# Tuning a nanobody against glutaredoxin

Target, glutaredoxin: MSDVQEFIRETVTQHPVVLFMKGTAQFPQCGFSGKAIQILKSCGVKKLVTVNVLEDDEVRQGIKEFSSWPTIPQLYVAGEFIGGSDIMNEMNESGELKTLLEQSGATA

Starting nanobody: EVQLVESGGGLVQTGDSLRLSCAASGSTSNIVWMAWFRQAPGKQRELVARVFRGGLITYADFAKVRFTISRDTAKQTVYLQMSSLRPEDTAVYYCAVLDSDAMYWGQGTQVTVSS

Structure prediction before any mutation:
């Protein structure tokens, strides 16, 4: 069991909403990561934790193994991998994402 | 690659119950979620319910009282139990699966609710 896998598991279980992204919430470094931040802000998220994968290659590769998902960004809600940018957009357009985030306590 | 086989649709009367099934086969170890969508004539396809790999479930507002999604992880099969059916539930119901490569869709199963 790698230390990076344990770090990822602890991070996603200890916070209601976690986004693994390229860059920071203030300065996204990729259009997909920027869109993910915009979507989460539009849903009213107050308790967003972000992890910048460009700062740590072990985390960048580790999160792909952790989720079995090949791309960044990756959204976690209540410890559950939800999806990347395309899925976040689909769920946002339908209202599903806002409902899920409200249920997790992330918008209070 | 994931193949989806849907079953359980049909013609029923208002107030009836119906259970839809969707069996996923092929390379199913990387499934992120399984879901039911529906499309009524002249309307856009809309989510009914989704179950994530870890067991988290979401419902559309119209579905959360009358419909229940469940998953048999051993069979990689997702079910939709529909109760108290109404004519407005008439639609083609589609199974969908997301894995690490793509989103896969079934061919759909028709549900028709007569008054």
């Amino acid at each position: 069991m790698s230390d990076v896998q344990e770090f990822i598991r602890e991070t996603v279980t200890q916070h209601p909403v976690v986004l693994f992204m390229k860059g920071t919430a203030q300065f996204p470094q990729c259009g997909f990561s920027g869109k993910a931040i915009q979507i989460l802000k539009s849903c009213g998220v107050k308790k967003l934790v972000t992890v910048n994968v460009l700062e740590d290659d072990e985390v960048r590769q580790g999160i792909k193994e952790f989720s079995s998902w090949p791309t960044i960004p990756q959204l976690y809600v209540a410890g559950e991998f939800i999806g990347g940018s395309d899925i976040m957009n689909e769920m946002n357009e339908s209202g599903e994402l806002k409902t899920l985030l409200e249920q997790s306590g992330a918008t209070a | 690659e994931v193949q989806l086989v849907e079953s359980g649709g049909g013609l029923v009367q208002t107030g009836d119950s119906l259970r839809l099934s969707c069996a996923a086969s092929g390379s199913t170890s990387n499934i992120v979620w399984m879901a039911w969508f529906r499309q009524a004539p002249g309307k856009q396809r809309e989510l009914v319910a989704r179950v994530f790999r870890g067991g988290l479930i979401t419902y559309a507002d119209f579905a959360k009282v009358r419909f229940t999604i469940s998953r048999d992880t051993a069979k990689q099969t997702v079910y939709l139990q529909m109760s108290s059916l109404r004519p407005e539930d008439t639609a083609v119901y589609y199974c969908a699966v997301l894995d690490s490569d793509a989103m896969y869709w079934g061919q759909g199963t028709q549900v028709t609710v007569s008054s």

Numbering is sequential along each chain, with no antibody scheme. The target site spans helical S67, I87, E90, M91, S94, E96, T99 and L100, a strand from E80 to G83, and loop residues S68, W69 and G95. It mixes hydrophobic patches with acidic side chains.

At the start, the binder's R50 forms salt bridges with target E90 and E96, while its CDR2 runs alongside the strand. CDR1 and CDR3 lie against target W69 and I87. All structures and binding outcomes here are predictions, with no measured affinities behind them.

## Trial 1

Q: What do V32E in CDR1 and F52L and T58S in CDR2 do?

A: The variant ranks far lower, with no reliable placement on the target. Binder V32 lies against target W69 and F81, where a charge may be costly. Leucine removes the ring facing target E80, I82 and M91, and serine drops a methyl near target E96 and L100. Any could be responsible.

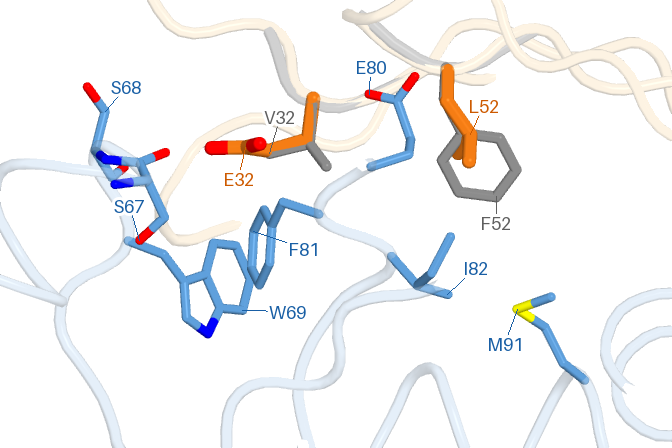
F52L and V32E, laid onto the earlier pose near target W69, F81, I82 and M91, with old side chains gray, new ones orange and target residues blue. Dashes in these pictures mark polar contacts in a single prediction; some don't hold up in repeat predictions, and the text doesn't count them.

## Trial 2

Q: How do G54A in CDR2 and L98F in CDR3 fare?

A: Predicted affinity falls sharply, and the binding mode becomes uncertain. Binder G54 makes a backbone hydrogen bond to target E80, possibly using a turn that suits glycine. Binder L98 fits against target W69 and I87, where a ring may be too bulky.

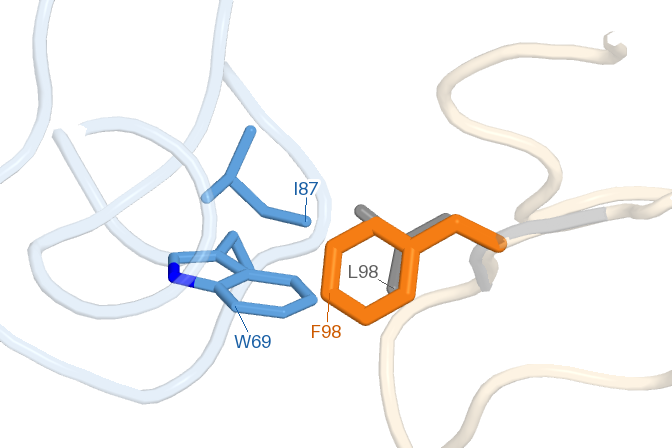
L98F beside target W69 and I87.

## Trial 3

Q: What follows from L56M in CDR2 and D99N in CDR3?

A: The modelled interaction gets stronger, and both are kept. Binder M56 preserves leucine's backbone hydrogen bond to target E80 and its packing with E80 and L100. Binder N99, like aspartate, only grazes target W69. Elsewhere, binder N30 gains packing and a hydrogen bond with target S68. Shedding a negative charge may suit this acidic site, but neither mutation is tested alone.

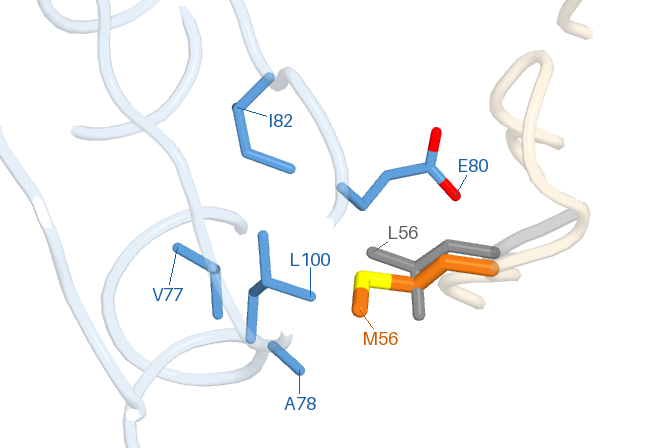
L56M near target E80, I82 and L100.

## Trial 4

Q: What happens with F52N in CDR2 and L98T in CDR3?

A: The pair is predicted to be very harmful, leaving no dependable pose. Both put smaller, polar side chains into the binder, plausibly uncovering hydrophobic target surface: I82 and M91 for the first, W69 and I87 for the second.

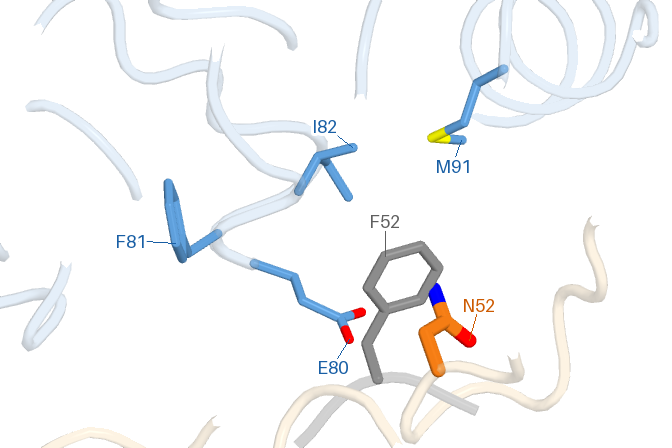
F52N near target E80, F81, I82 and M91.

## Trial 5

Q: What does M103R in CDR3 do?

A: It is predicted to boost binding and is carried forward. Binder M103 only skims target I87 and E90, whereas arginine forms a salt bridge with E90. This new charge pairing probably explains the gain, which comes even though binder N30 loses its hydrogen bond to target S68.

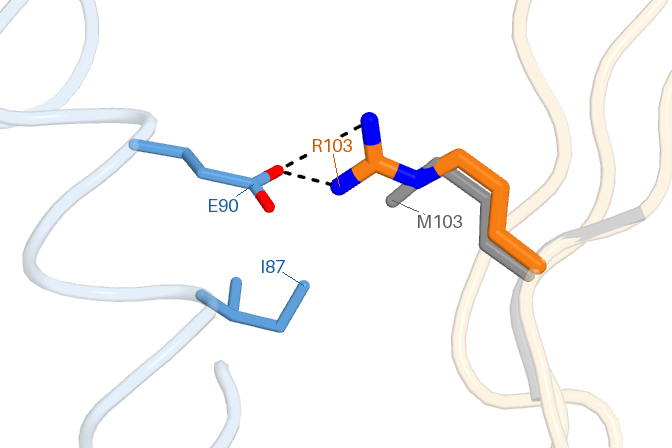
M103R beside target I87 and E90.

## Trial 6

Q: How do V32M in CDR1 and F52H in CDR2 compare with the best design so far?

A: The variant ranks much lower and cannot be placed with confidence. Methionine lengthens the binder side chain facing target W69 and F81. Histidine puts a smaller, more polar ring where F52 meets target E80, I82, M91 and L100. Their separate effects are unknown.

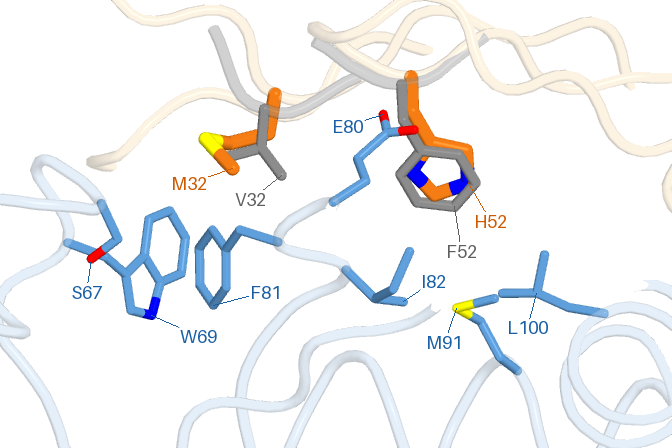
F52H and V32M near target W69, F81, I82 and M91.

## Trial 7

Q: What comes of V32G in CDR1 with R53D and T58P in CDR2?

A: The modelled interaction gets far weaker, with no trustworthy pose. Glycine removes the side chain covering target W69 and F81. Aspartate reverses the charge of binder R53, which hydrogen-bonds to the backbone of target S67. Proline lacks the groups with which binder T58 could donate its hydrogen bond to target E96. Each is a plausible cause.

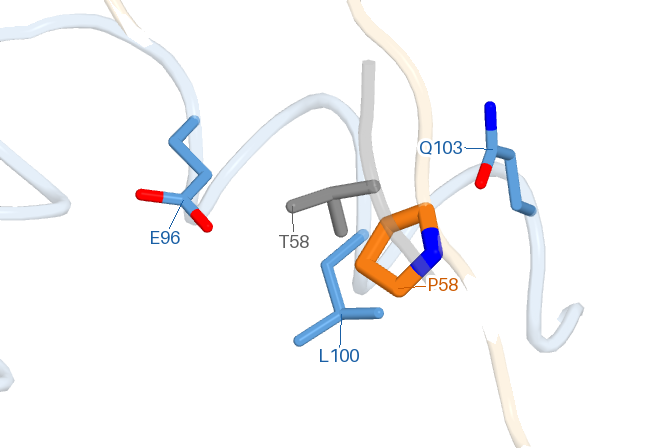
T58P near target E96, L100 and Q103.

## Trial 8

Q: What about F52M and G54D in CDR2, plus S100T in CDR3?

A: Together they are predicted to diminish binding greatly, and the pose is unresolved. The binder loses its ring against target I82 and M91, gains an acid beside target E80, and adds a branch next to target W69. Charge repulsion is one possibility among several.

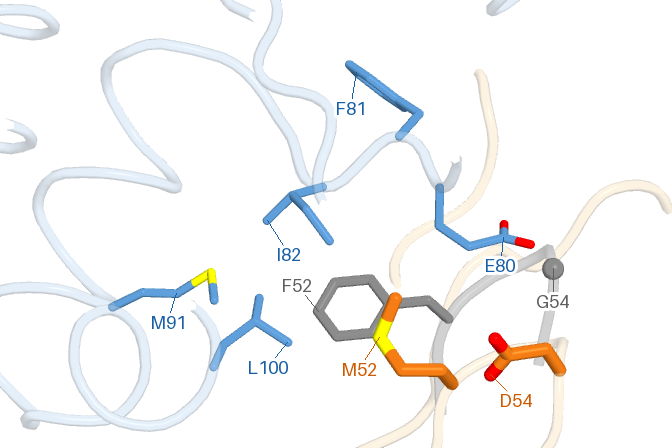
F52M and G54D near target E80, I82, M91 and L100.

## Trial 9

Q: What is the effect of G55D in CDR2?

A: It is predicted to be harmless but no improvement, and is not kept. Binder positions 55 and 56 lose their backbone hydrogen bonds to target E80, which the aspartate hardly reaches. Binder N30 regains its bond to target S68. That may compensate, or the lost bonds may matter little.

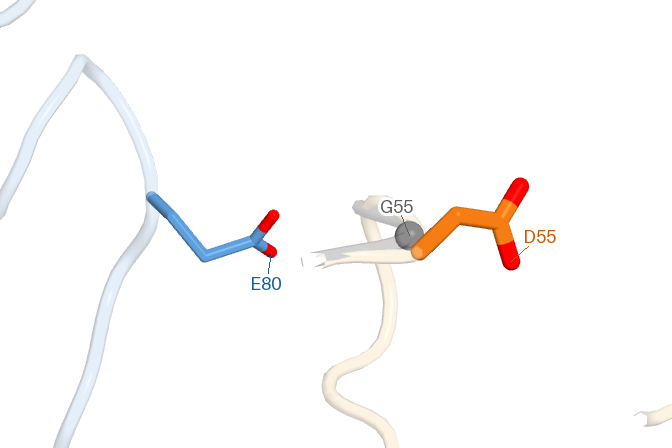
G55D beside target E80.

## Trial 10

Q: How do V32M and W33F in CDR1 fare with F52H in CDR2?

A: Predicted affinity rises, and all three are kept. Binder M32 still covers target W69 and F81. F33 settles against target I87, which tryptophan only brushes in the preceding best design. H52 retains target I82 and M91 but leaves E80 and L100.

Binder F37, L47 and T58 gain packing with target E90, S94 and M91 respectively, while binder G55 and M56 lose their backbone bonds to E80. Only W33F separates this variant from trial 6, so it makes the difference in this combination, perhaps because a smaller ring lets the binder seat more closely.

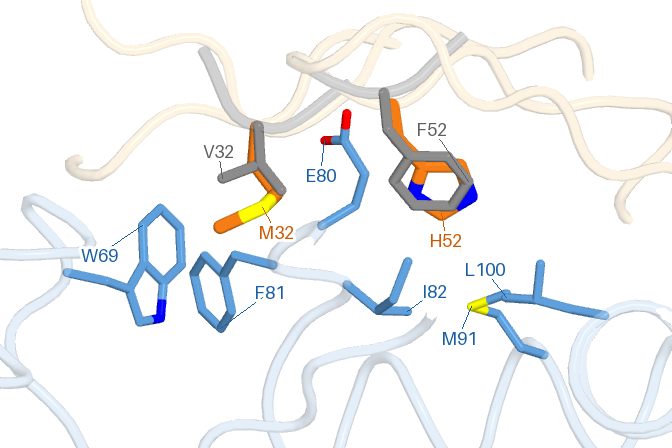
F52H and V32M near target W69, F81, I82 and M91.

## Trial 11

Q: What do M32Y in CDR1, R50H in CDR2 and N99V in CDR3 do?

A: The design ranks far lower, without a credible pose. Histidine is shorter than arginine and mostly neutral, so it is unlikely to sustain binder R50's salt bridges to target E90 and E96. That is a likely cause, though tyrosine also adds bulk at target W69 and F81, and valine removes a polar group near W69.

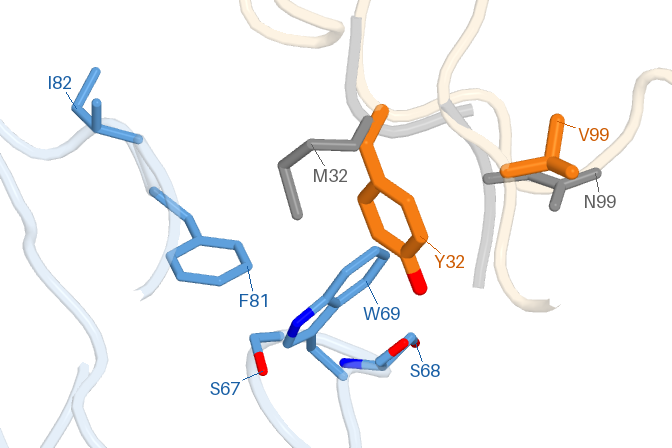
M32Y and N99V, laid onto the earlier pose near target S68, W69 and F81.

## Trial 12

Q: What follows from M56L and I57T in CDR2?

A: Predicted affinity falls steeply, and the binder shifts. Its residue 56 leaves target E80 and L100 and only grazes M91 and E96. Binder M32 gains target I82 and I87, and F33 gains M91, but framework F37 and L47 lose target E90, S94 and E96. Neither residue at binder position 57 holds a steady target contact, so any effect there is presumably indirect.

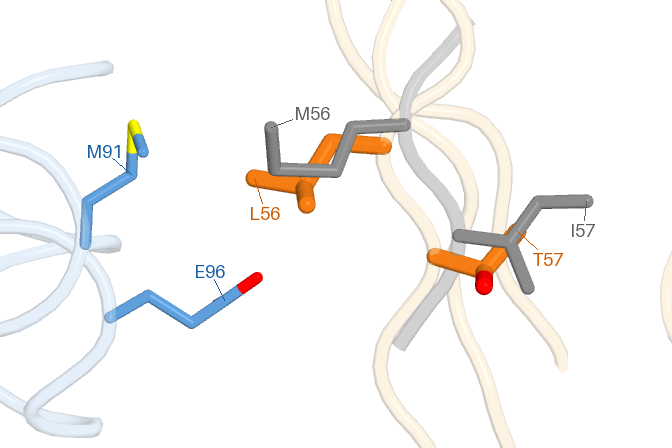
M56L and I57T near target M91 and E96, with the old binder laid onto the new pose.

## Trial 13

Q: What happens when M56L is paired with A102G in CDR3?

A: The pair is predicted to be helpful, and both are kept. Binder L56 rests against target E80 and L100, as methionine does, which casts suspicion on I57T in trial 12. Binder position 102 has no steady target contact before or after. Binder N30 gains a hydrogen bond to the backbone of target S68, but the mutated residues' own contacts do not explain the gain.

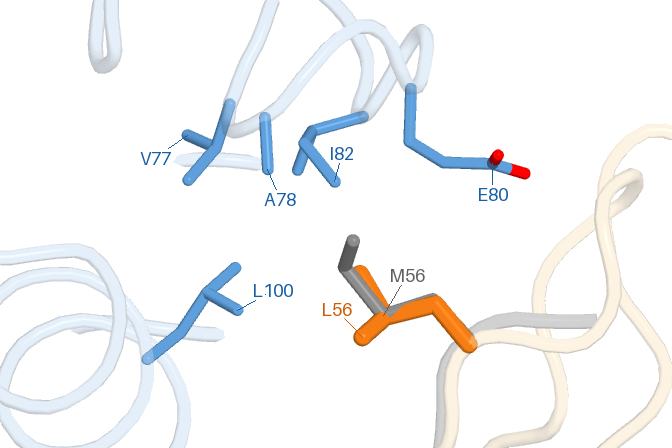
M56L near target E80, I82 and L100.

## Trial 14

Q: What does M32W in CDR1 do?

A: The ranking is essentially unchanged, so methionine stays. Tryptophan keeps target W69 and F81, adds packing with S68, and hydrogen-bonds to the backbone of S67. Binder N30 loses its bond to target S68, possibly cancelling the benefit. There is evidently room for a large ring, making bulk alone a poor explanation for trial 11.

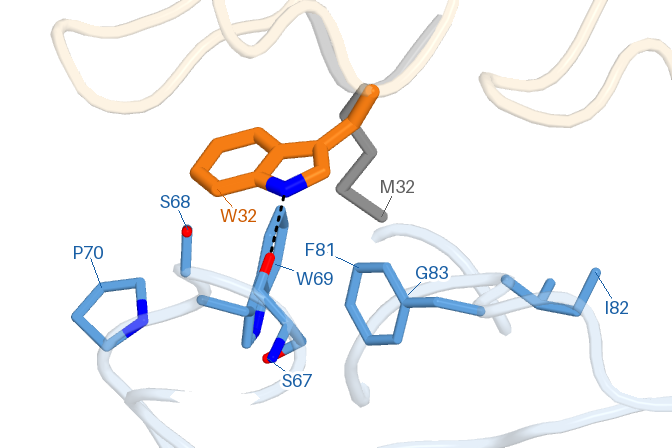
M32W among target S67, S68, W69 and F81.

## Trial 15

Q: How do N99A and D101P in CDR3 fare?

A: The modelled interaction gets weaker. Binder position 99 loses its faint touch on target W69, position 101 has no steady contact either way, and binder N30 loses its bond to target S68. Proline may reshape the loop, but the contacts say little.

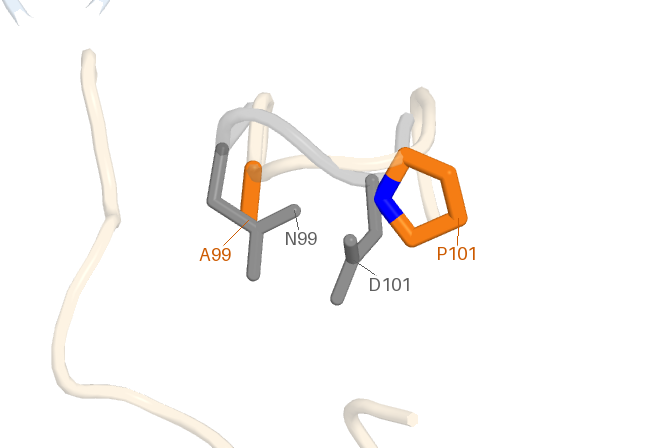
N99A and D101P, with no target residue close enough to draw.

## Trial 16

Q: What comes of L56Y in CDR2 and S100L in CDR3?

A: They are predicted to diminish binding severely, and no pose is convincing. Tyrosine may crowd target E80 and L100, where leucine and methionine both fit. Leucine at binder position 100 adds bulk where serine just reaches target W69. Either could disturb the fit.

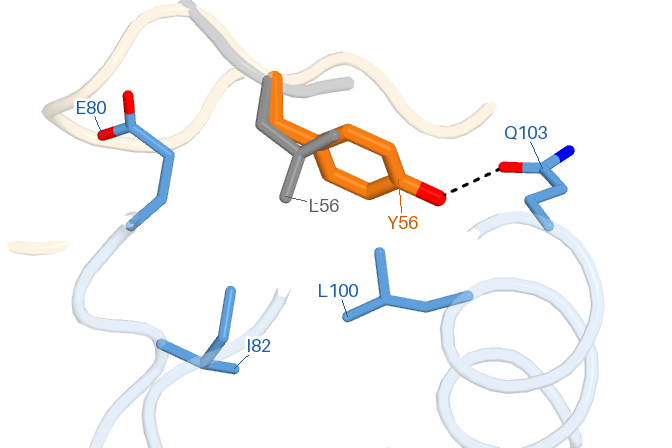
L56Y near target E80, I82, L100 and Q103.

## What this target wants

The best design comes from trial 13. It carries V32M, W33F, F52H, D99N, A102G and M103R, ranks far higher than the start, and has a confidently predicted interface.

Final sequence: EVQLVESGGGLVQTGDSLRLSCAASGSTSNIMFMAWFRQAPGKQRELVARVHRGGLITYADFAKVRFTISRDTAKQTVYLQMSSLRPEDTAVYYCAVLNSDGRYWGQGTQVTVSS

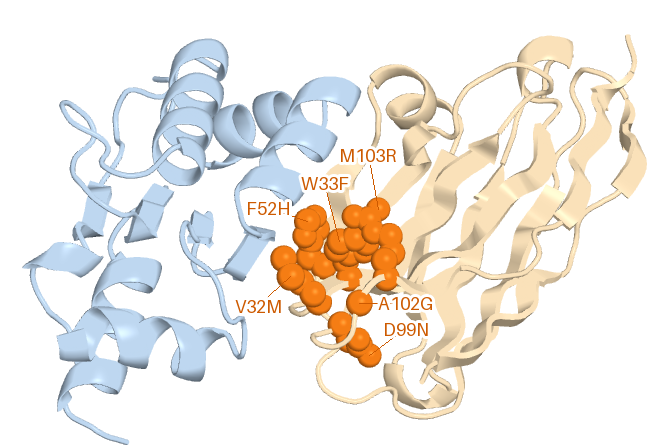
The final complex, with the target pale blue, the binder pale orange and side chains that differ from the start as orange spheres.

The predictions favor arginines at binder positions 50 and 103, pairing with target E90 and, for R50, also E96. They favor hydrophobic cover for target W69, F81 and I87: methionine or tryptophan at binder position 32, phenylalanine at 33 and leucine at 98. Against target I82 and M91, they favor a ring at binder position 52, with histidine succeeding only alongside F33.

The favored designs keep binder R53, G54 and T58 for hydrogen bonds to target S67, E80 and E96, and leucine or methionine at 56 against target L100. Binder framework residues F37, L47 and D61 complete the interface along target E90 to E96.

The changes to avoid, going by these predictions, are acid or glycine at binder position 32, non-aromatic residues at 52, tyrosine at 56, and replacement of R50, R53, G54, I57, T58, L98 or S100. All appear only in combined mutations, so each warning is provisional.